Engineer: The target is a DUF5050 domain-containing protein from Lachnospiraceae: MDALILTSKISFDGENIFYKNRQSVLTRYNVSRGETTLYENIIARDFCMDEQSIYYVSRTDGGGVYSCDKDGNNKKLIGNVPAMSVTCDADNIYVLAGESGKEIVFSKSGW

The starting nanobody, numbered sequentially, is: QVQLQESGGGLVQAGGSLRLSCAASGTTYSFILAGWYRQAPGKEREFVAAITSSGSTYYADSVKGRFTISRDNAKNTVYLQMNSLKPEDTAVYYCAVLMWIDSDDDLKSYWGQGTQVTVSS

Here is the predicted structure of the unmutated complex.
């Protein structure tokens, strides 16, 4: 049994499915073409997206919370916090800190 | 292996309605998403609507407010209710199901053979 199949988090933008693979690498699958692309420099514990950006908790780089564009470029540090999960809405990014379980809120307009 | 059977296409006047169905058969699914794509002559296949295993829905901007996707899990069937149809909706409509591949960490799309929708002015 492959434990990586247990991850349930995916994002769909009408063309691509974004998910993290068995090695926690952010991965994009184009539904129409049947093509898979690996974001080899994005190794994430968790991620979420909006129309413009990917927000992720890095397993590398000291475990911070980052953003990038949907092609994986223009990486920015959002918060240097060890986190377990990330979600977002129109205005904010919500992060659960790893040990405490404390929710930390970052405004999308404040970086 | 998964087999998809579309139905419900046909000829309709502008402003009319059609309901497409996609019945899925085969082994137990590990599906992520089911949806509809369309292809007009001379154009690339484009996304229309999708519904996830959790029930979240997605629509192309061109169909929002006019089309509704839904599921009947007991029948393994996905529906596309198409209202206020326009001539530019004319296309072959394809059902698609997205599933995890066994023992791999990859996705695969499965497609039906398509059903023609023609909207006359």
């Amino acid at each position: 049994m492959d434990a990586l199949i247990l991850t349930s988090k995916i994002s769909f933008d009408g063309e691509n499915i974004f998910y993290k693979n068995r090695q926690s690498v952010l991965t994009r699958y184009n539904v129409s073409r049947g093509e898979t692309t690996l974001y080899e420099n994005i190794i994430a514990r968790d991620f979420c997206m909006d129309e413009q950006s990917i927000y992720y908790v890095s397993r590398t780089d000291g475990g911070g919370v980052y953003s990038c564009d949907k092609d994986g470029n223009n990486k920015k540090l959002i918060g240097n916090v060890p986190a377990m999960s990330v979600t977002c809405d129109a205005d904010n990014i919500y992060v659960l800190a790893g040990e405490s379980g404390k929710e930390i809120v970052f405004s999308k307009s404040g970086w | 292996q998964v087999q998809l059977q579309e139905s419900g296409g046909g000829l309709v006047q502008a402003g009319g309605s059609l309901r497409l169905s996609c019945a899925a058969s085969g082994t137990t699914y590990s599906f992520i998403l089911a949806g509809w794509y369309r292809q007009a002559p001379g154009k690339e296949r484009e996304f229309v609507a999708a519904i996830t295993s959790s029930g979240s829905t997605y629509y192309a901007d061109s169909v929002k407010g006019r089309f509704t996707i839904s599921r009947d899990n007991a029948k393994n069937t996905v529906y596309l209710q198409m209202n206020s149809l326009k001539p530019e909706d004319t296309a072959v409509y394809y059902c698609a199901v997205l599933m995890w591949i066994d023992s791999d960490d990859d996705l695969k799309s499965y497609w039906g053979q398509g059903t023609q929708v023609t909207v006359s002015s």

Analyst: Every structure and effect on binding here is computed, not measured.

Engineer: What does L33G + L107S do to the binder?

Analyst: It makes a far poorer predicted binder. L33 rests against target F12, and L107 against target I17, Y19 and Y29. The variant has no reliable placement, plausibly because removing both leucines strips away hydrophobic contact. The starting design remains the template.

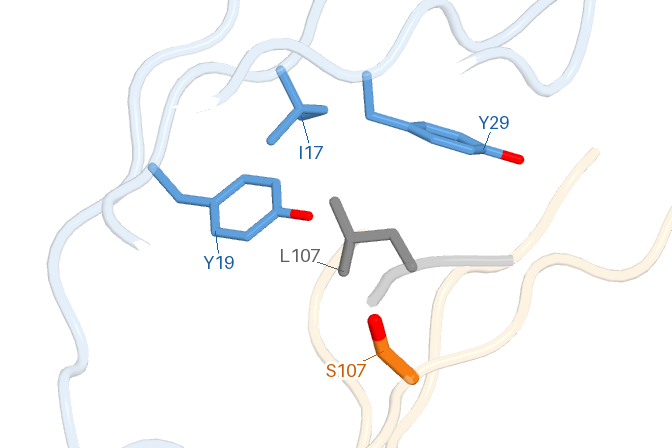
L107S laid onto the earlier pose, with the old side chain gray, the new one orange, and target I17, Y19 and Y29 blue. Each close-up shows one of several predicted models, with close polar atoms joined by dashes; the discussion ignores those that don't recur across predictions.

Engineer: And W100F + D104N, in CDR3?

Analyst: Predicted binding is about the same. Phenylalanine keeps tryptophan's contact with target Y19 and also reaches target L4 and L6. Position 104 has no lasting partner either way. The template stays.

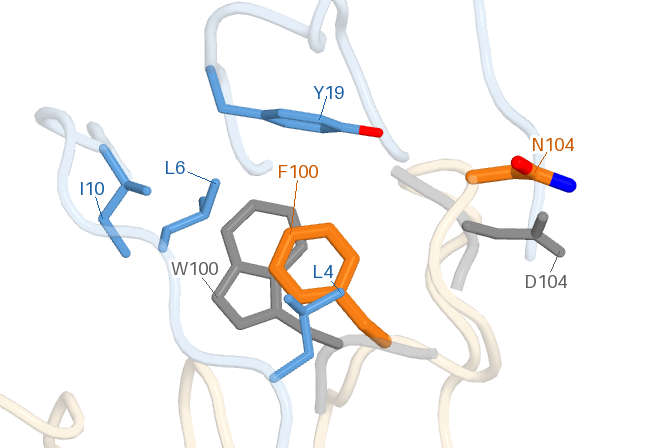
W100F + D104N with target L4, L6, I10 and Y19.

Engineer: How about I32T + S109P?

Analyst: A large predicted loss, with no dependable pose. In the template, I32 touches target I10, while S109 hydrogen-bonds to target Y29 and the backbone of target V31. Proline lacks both a hydroxyl and a backbone NH, so it may disrupt those bonds, though I32T could contribute.

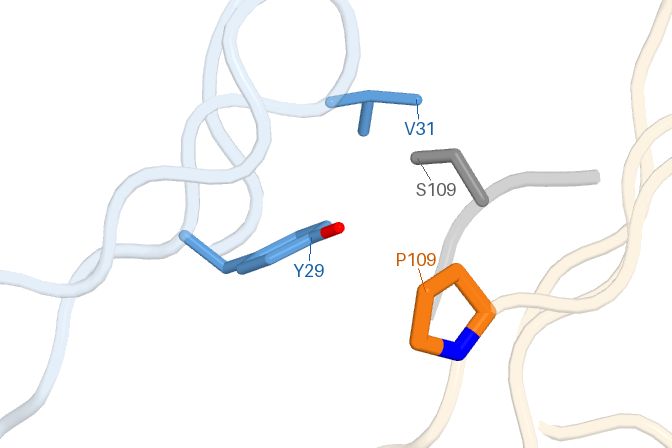
S109P with target Y29 and V31.

Engineer: What comes of D105N + L107W?

Analyst: It is computed to be roughly neutral and is not kept. Tryptophan adds target L6 to leucine's contacts, but N105 loses aspartate's hydrogen bonds to target Y19 and R22. The binder shifts, giving up the S109 hydrogen bonds while its D102 backbone bonds to target R22. Gains and losses may cancel.

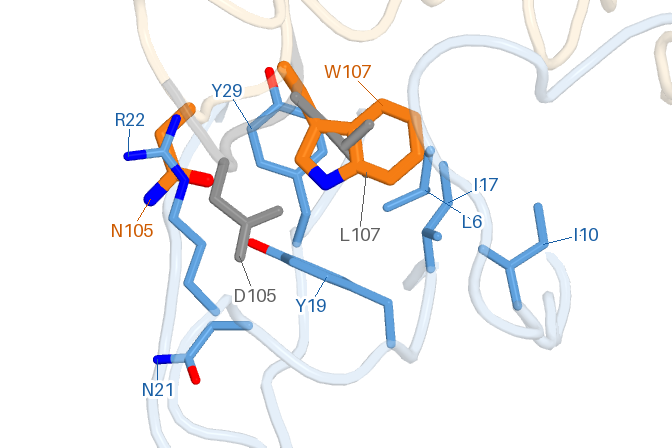
L107W + D105N with target L6, I10, I17, Y19, N21, R22 and Y29.

Engineer: And S103D + S109Y?

Analyst: This step underperforms badly in silico, leaving the pose uncertain. S103 has no steady contact to lose, so the likelier cause is tyrosine's bulk where serine bonds to target Y29 and V31.

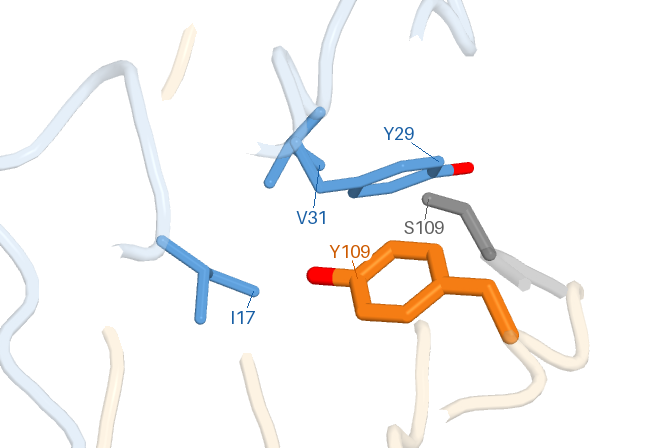
S109Y with target I17, Y29 and V31.

Engineer: What about W100I + D104K?

Analyst: There is little predicted change, so the template stands. Position 100 trades target Y19 for A3 and L4, and framework Y37 gains a hydrogen bond to the backbone of target G14. Position 104 still finds no steady partner with its charge reversed.

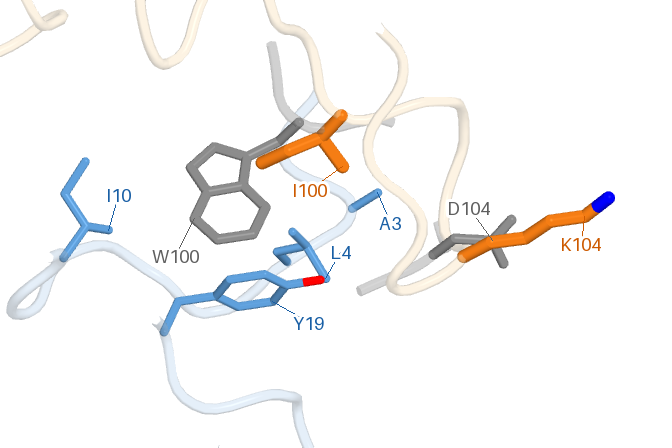
W100I + D104K with target A3, L4, I10 and Y19.

Engineer: How does A50M + D105T fare?

Analyst: It is computed to be unfavorable. Position 50, in CDR2, still meets target F12, but binder L33 moves from F12 to target I17, perhaps crowded out by methionine. T105 touches target R22 without aspartate's hydrogen bonds. Either edit could be responsible.

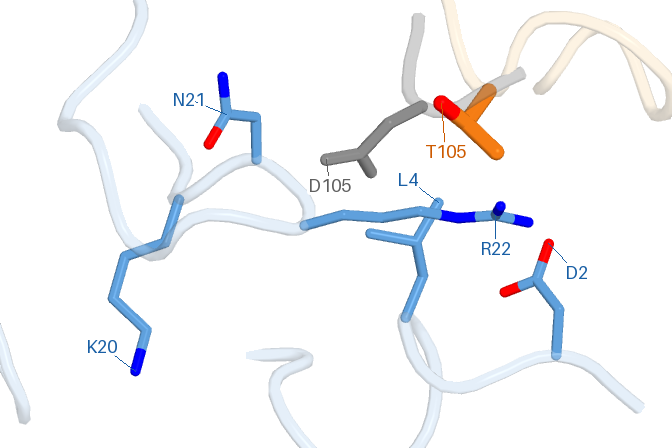
D105T with target D2, L4, K20, N21 and R22.

Engineer: And D105E + S109Y?

Analyst: The predicted loss is large, and no trustworthy pose emerges. Both edits replace hydrogen-bonding residues. S109Y has now fared badly with different partners, which casts suspicion on it without clearing the longer glutamate.

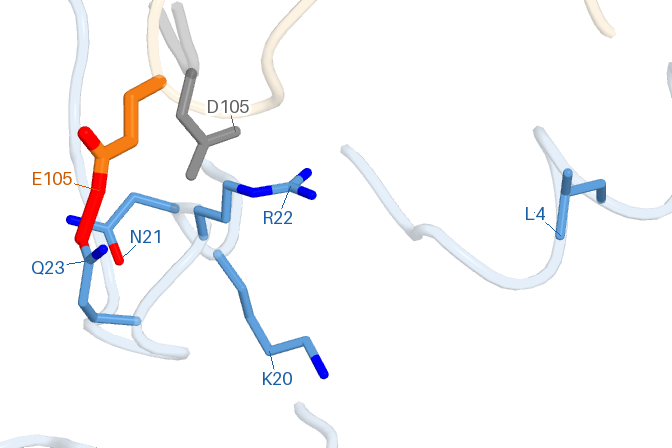
D105E with target L4, K20, N21, R22 and Q23.

Engineer: What happens with Y58V + D105H?

Analyst: It performs about level in silico and is not adopted. V58, in CDR2, keeps target F12 and adds target M1 and L4. H105 retains the backbone hydrogen bond to target Y19 and touches R22, but no longer bonds to it. New contacts, including binder F47 with target M1 and binder T52 with target L6, may compensate.

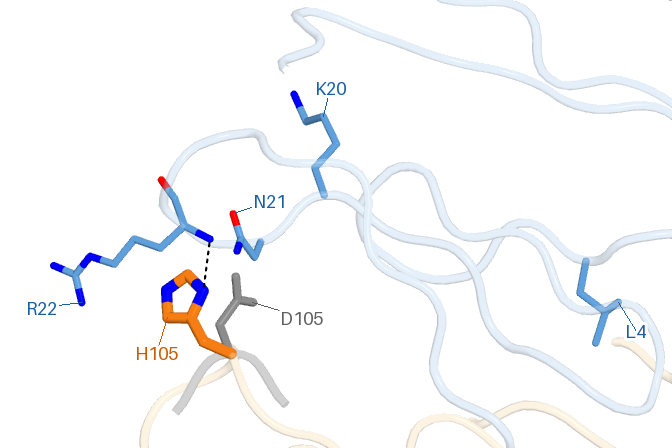
D105H with target L4, K20, N21 and R22.

Engineer: And L107Q + S109H?

Analyst: That is a poorer predicted binder, in a shifted pose. Q107 keeps target Y29 but loses I17 and Y19, suggesting that a polar side chain suits this hydrophobic patch less well. H109 still hydrogen-bonds to target Y29, but serine's other bonds are gone.

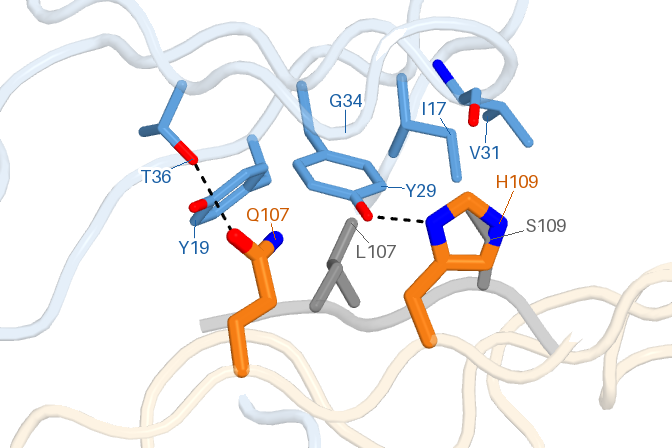
L107Q + S109H with target I17, Y19, Y29, V31, G34 and T36.

Engineer: What about L33D + A50M?

Analyst: It is computed to be strongly unfavorable, with no reliable placement. Both original residues touch target F12. Burying a charge beside that ring is probably costly, and methionine may add crowding.

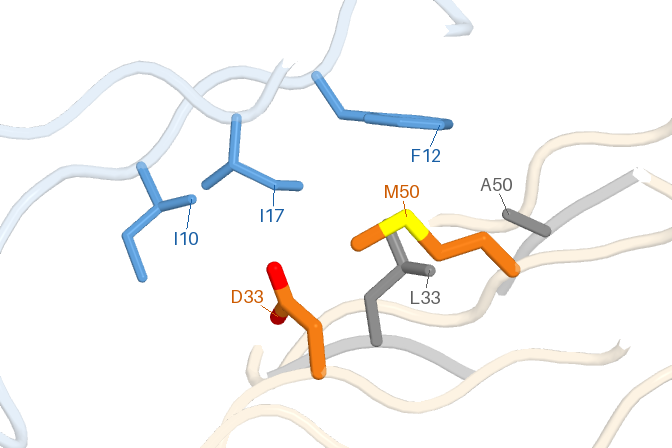
L33D + A50M with target I10, F12 and I17.

Engineer: How does D104G + D106L do?

Analyst: It outperforms the template in silico and replaces it. G104 grazes target Y19 through R22, and L106, like the aspartate, only brushes target Y19. Binder Y37 gains a hydrogen bond to the backbone of target G14, while D105 loses target N21. The edited residues' contacts do not readily explain the gain.

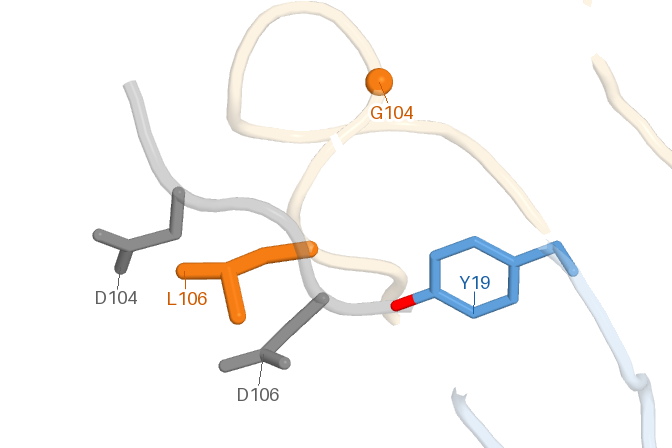
D104G + D106L with target Y19, the old binder laid onto the new pose.

Engineer: And A50E + G104S?

Analyst: A far poorer predicted binder results, with no settled pose. Both original residues make only faint contact, but A50 lies beside target F12, where a larger, charged side chain probably fits badly. An effect of serine on the loop cannot be excluded.

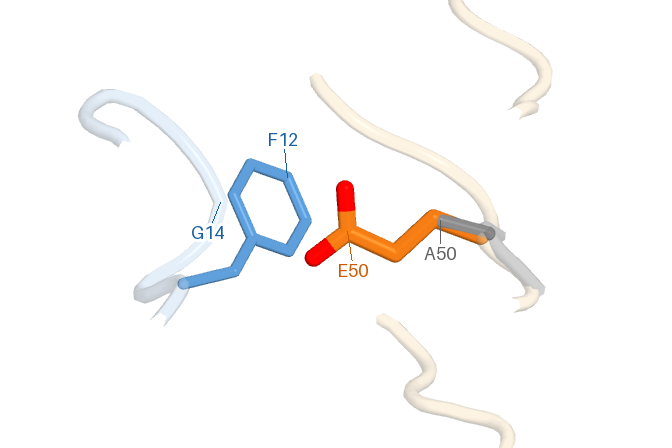
A50E laid onto the earlier pose, with target F12 and G14.

Engineer: What does W100V + K108R give?

Analyst: A predicted gain, making it the template. V100 leaves target Y19 for L4, I5 and L6, and binder I32 also picks up target L6. Position 108 only skims target Y29, before and after. Aliphatic contact with the target's N-terminal stretch may help, but the step with isoleucine at 100 was neutral, and valine is not tested alone.

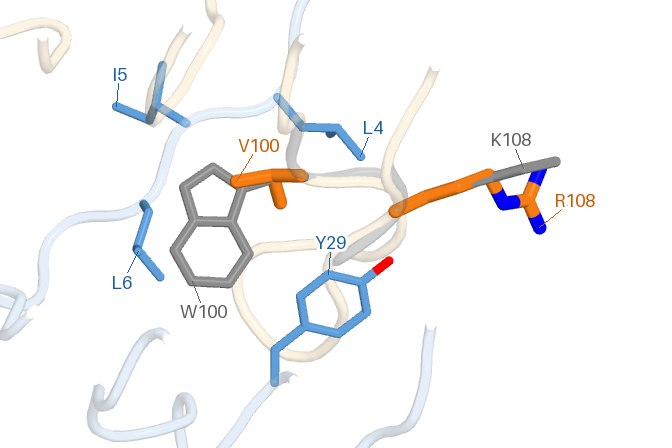
W100V + K108R with target L4, I5, L6 and Y29, the old binder laid onto the new pose.

Engineer: And L98T + G104D?

Analyst: This is a better predicted binder and becomes the template. T98 keeps leucine's contacts with target I17 and Y29, and the restored D104 grazes target N21, R22 and Q23. Binder I32 and L33 both gain target I17, perhaps because threonine leaves more room. However, I32 loses target I10, and binder Y37 and S109 lose their bonds to the backbones of target G14 and V31, so the explanation is incomplete.

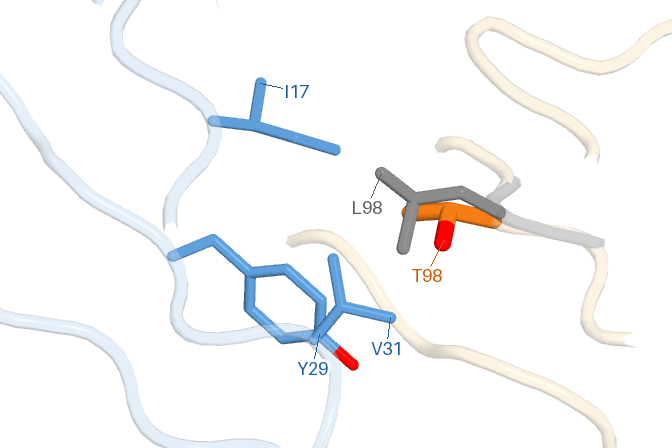
L98T with target I17, Y29 and V31.

Engineer: How about I32W + L106M?

Analyst: It underperforms in silico. W32 keeps target L6 and reaches I10 and Y19 but gives up I17, while M106 settles against target T36. Losing I17 may matter, though the edits cannot be separated.

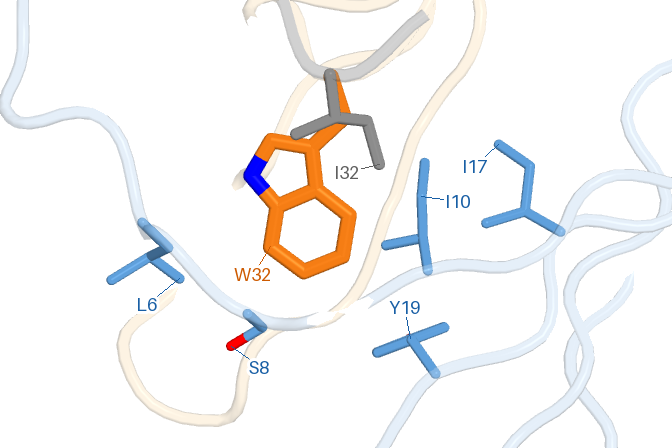
I32W with target L6, S8, I10, I17 and Y19.

Engineer: Which design is best overall?

Analyst: The template carrying L98T + W100V + D106L + K108R, a far better predicted binder than the start, with a confidently modelled interface: QVQLQESGGGLVQAGGSLRLSCAASGTTYSFILAGWYRQAPGKEREFVAAITSSGSTYYADSVKGRFTISRDNAKNTVYLQMNSLKPEDTAVYYCAVTMVIDSDDLLRSYWGQGTQVTVSS

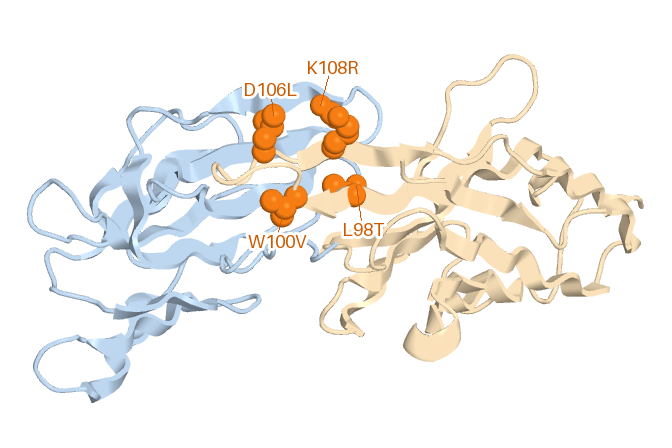
The final complex, with the target pale blue, the binder pale orange and side chains that differ from the start as orange spheres.

Engineer: What does this target want from a binder?

Analyst: The predictions favor hydrophobic cover with hydrogen bonds alongside, though paired edits make each position's role an inference. Binder L33, F47, A50 and Y58 surround target F12, while binder Y37 and W111 cover target V31. Target I17 is met by aliphatic I32, L33 and L107 and compact T98, with L107 also spanning target Y19 and Y29. Binder position 100 accepts several hydrophobic side chains, and valine there reaches target L4 and L6.

Among polar contacts, the predictions favor a small serine at 109, bonding to target Y29. Binder D105 bonds to target Y19 and R22 and forms a salt bridge with R22 in the final model, although steps with asparagine or histidine there break even.

They argue against glycine or a charge at binder position 33, bulk or charge at 50, polar side chains at 107, proline or large rings at 109, and possibly tryptophan at 32.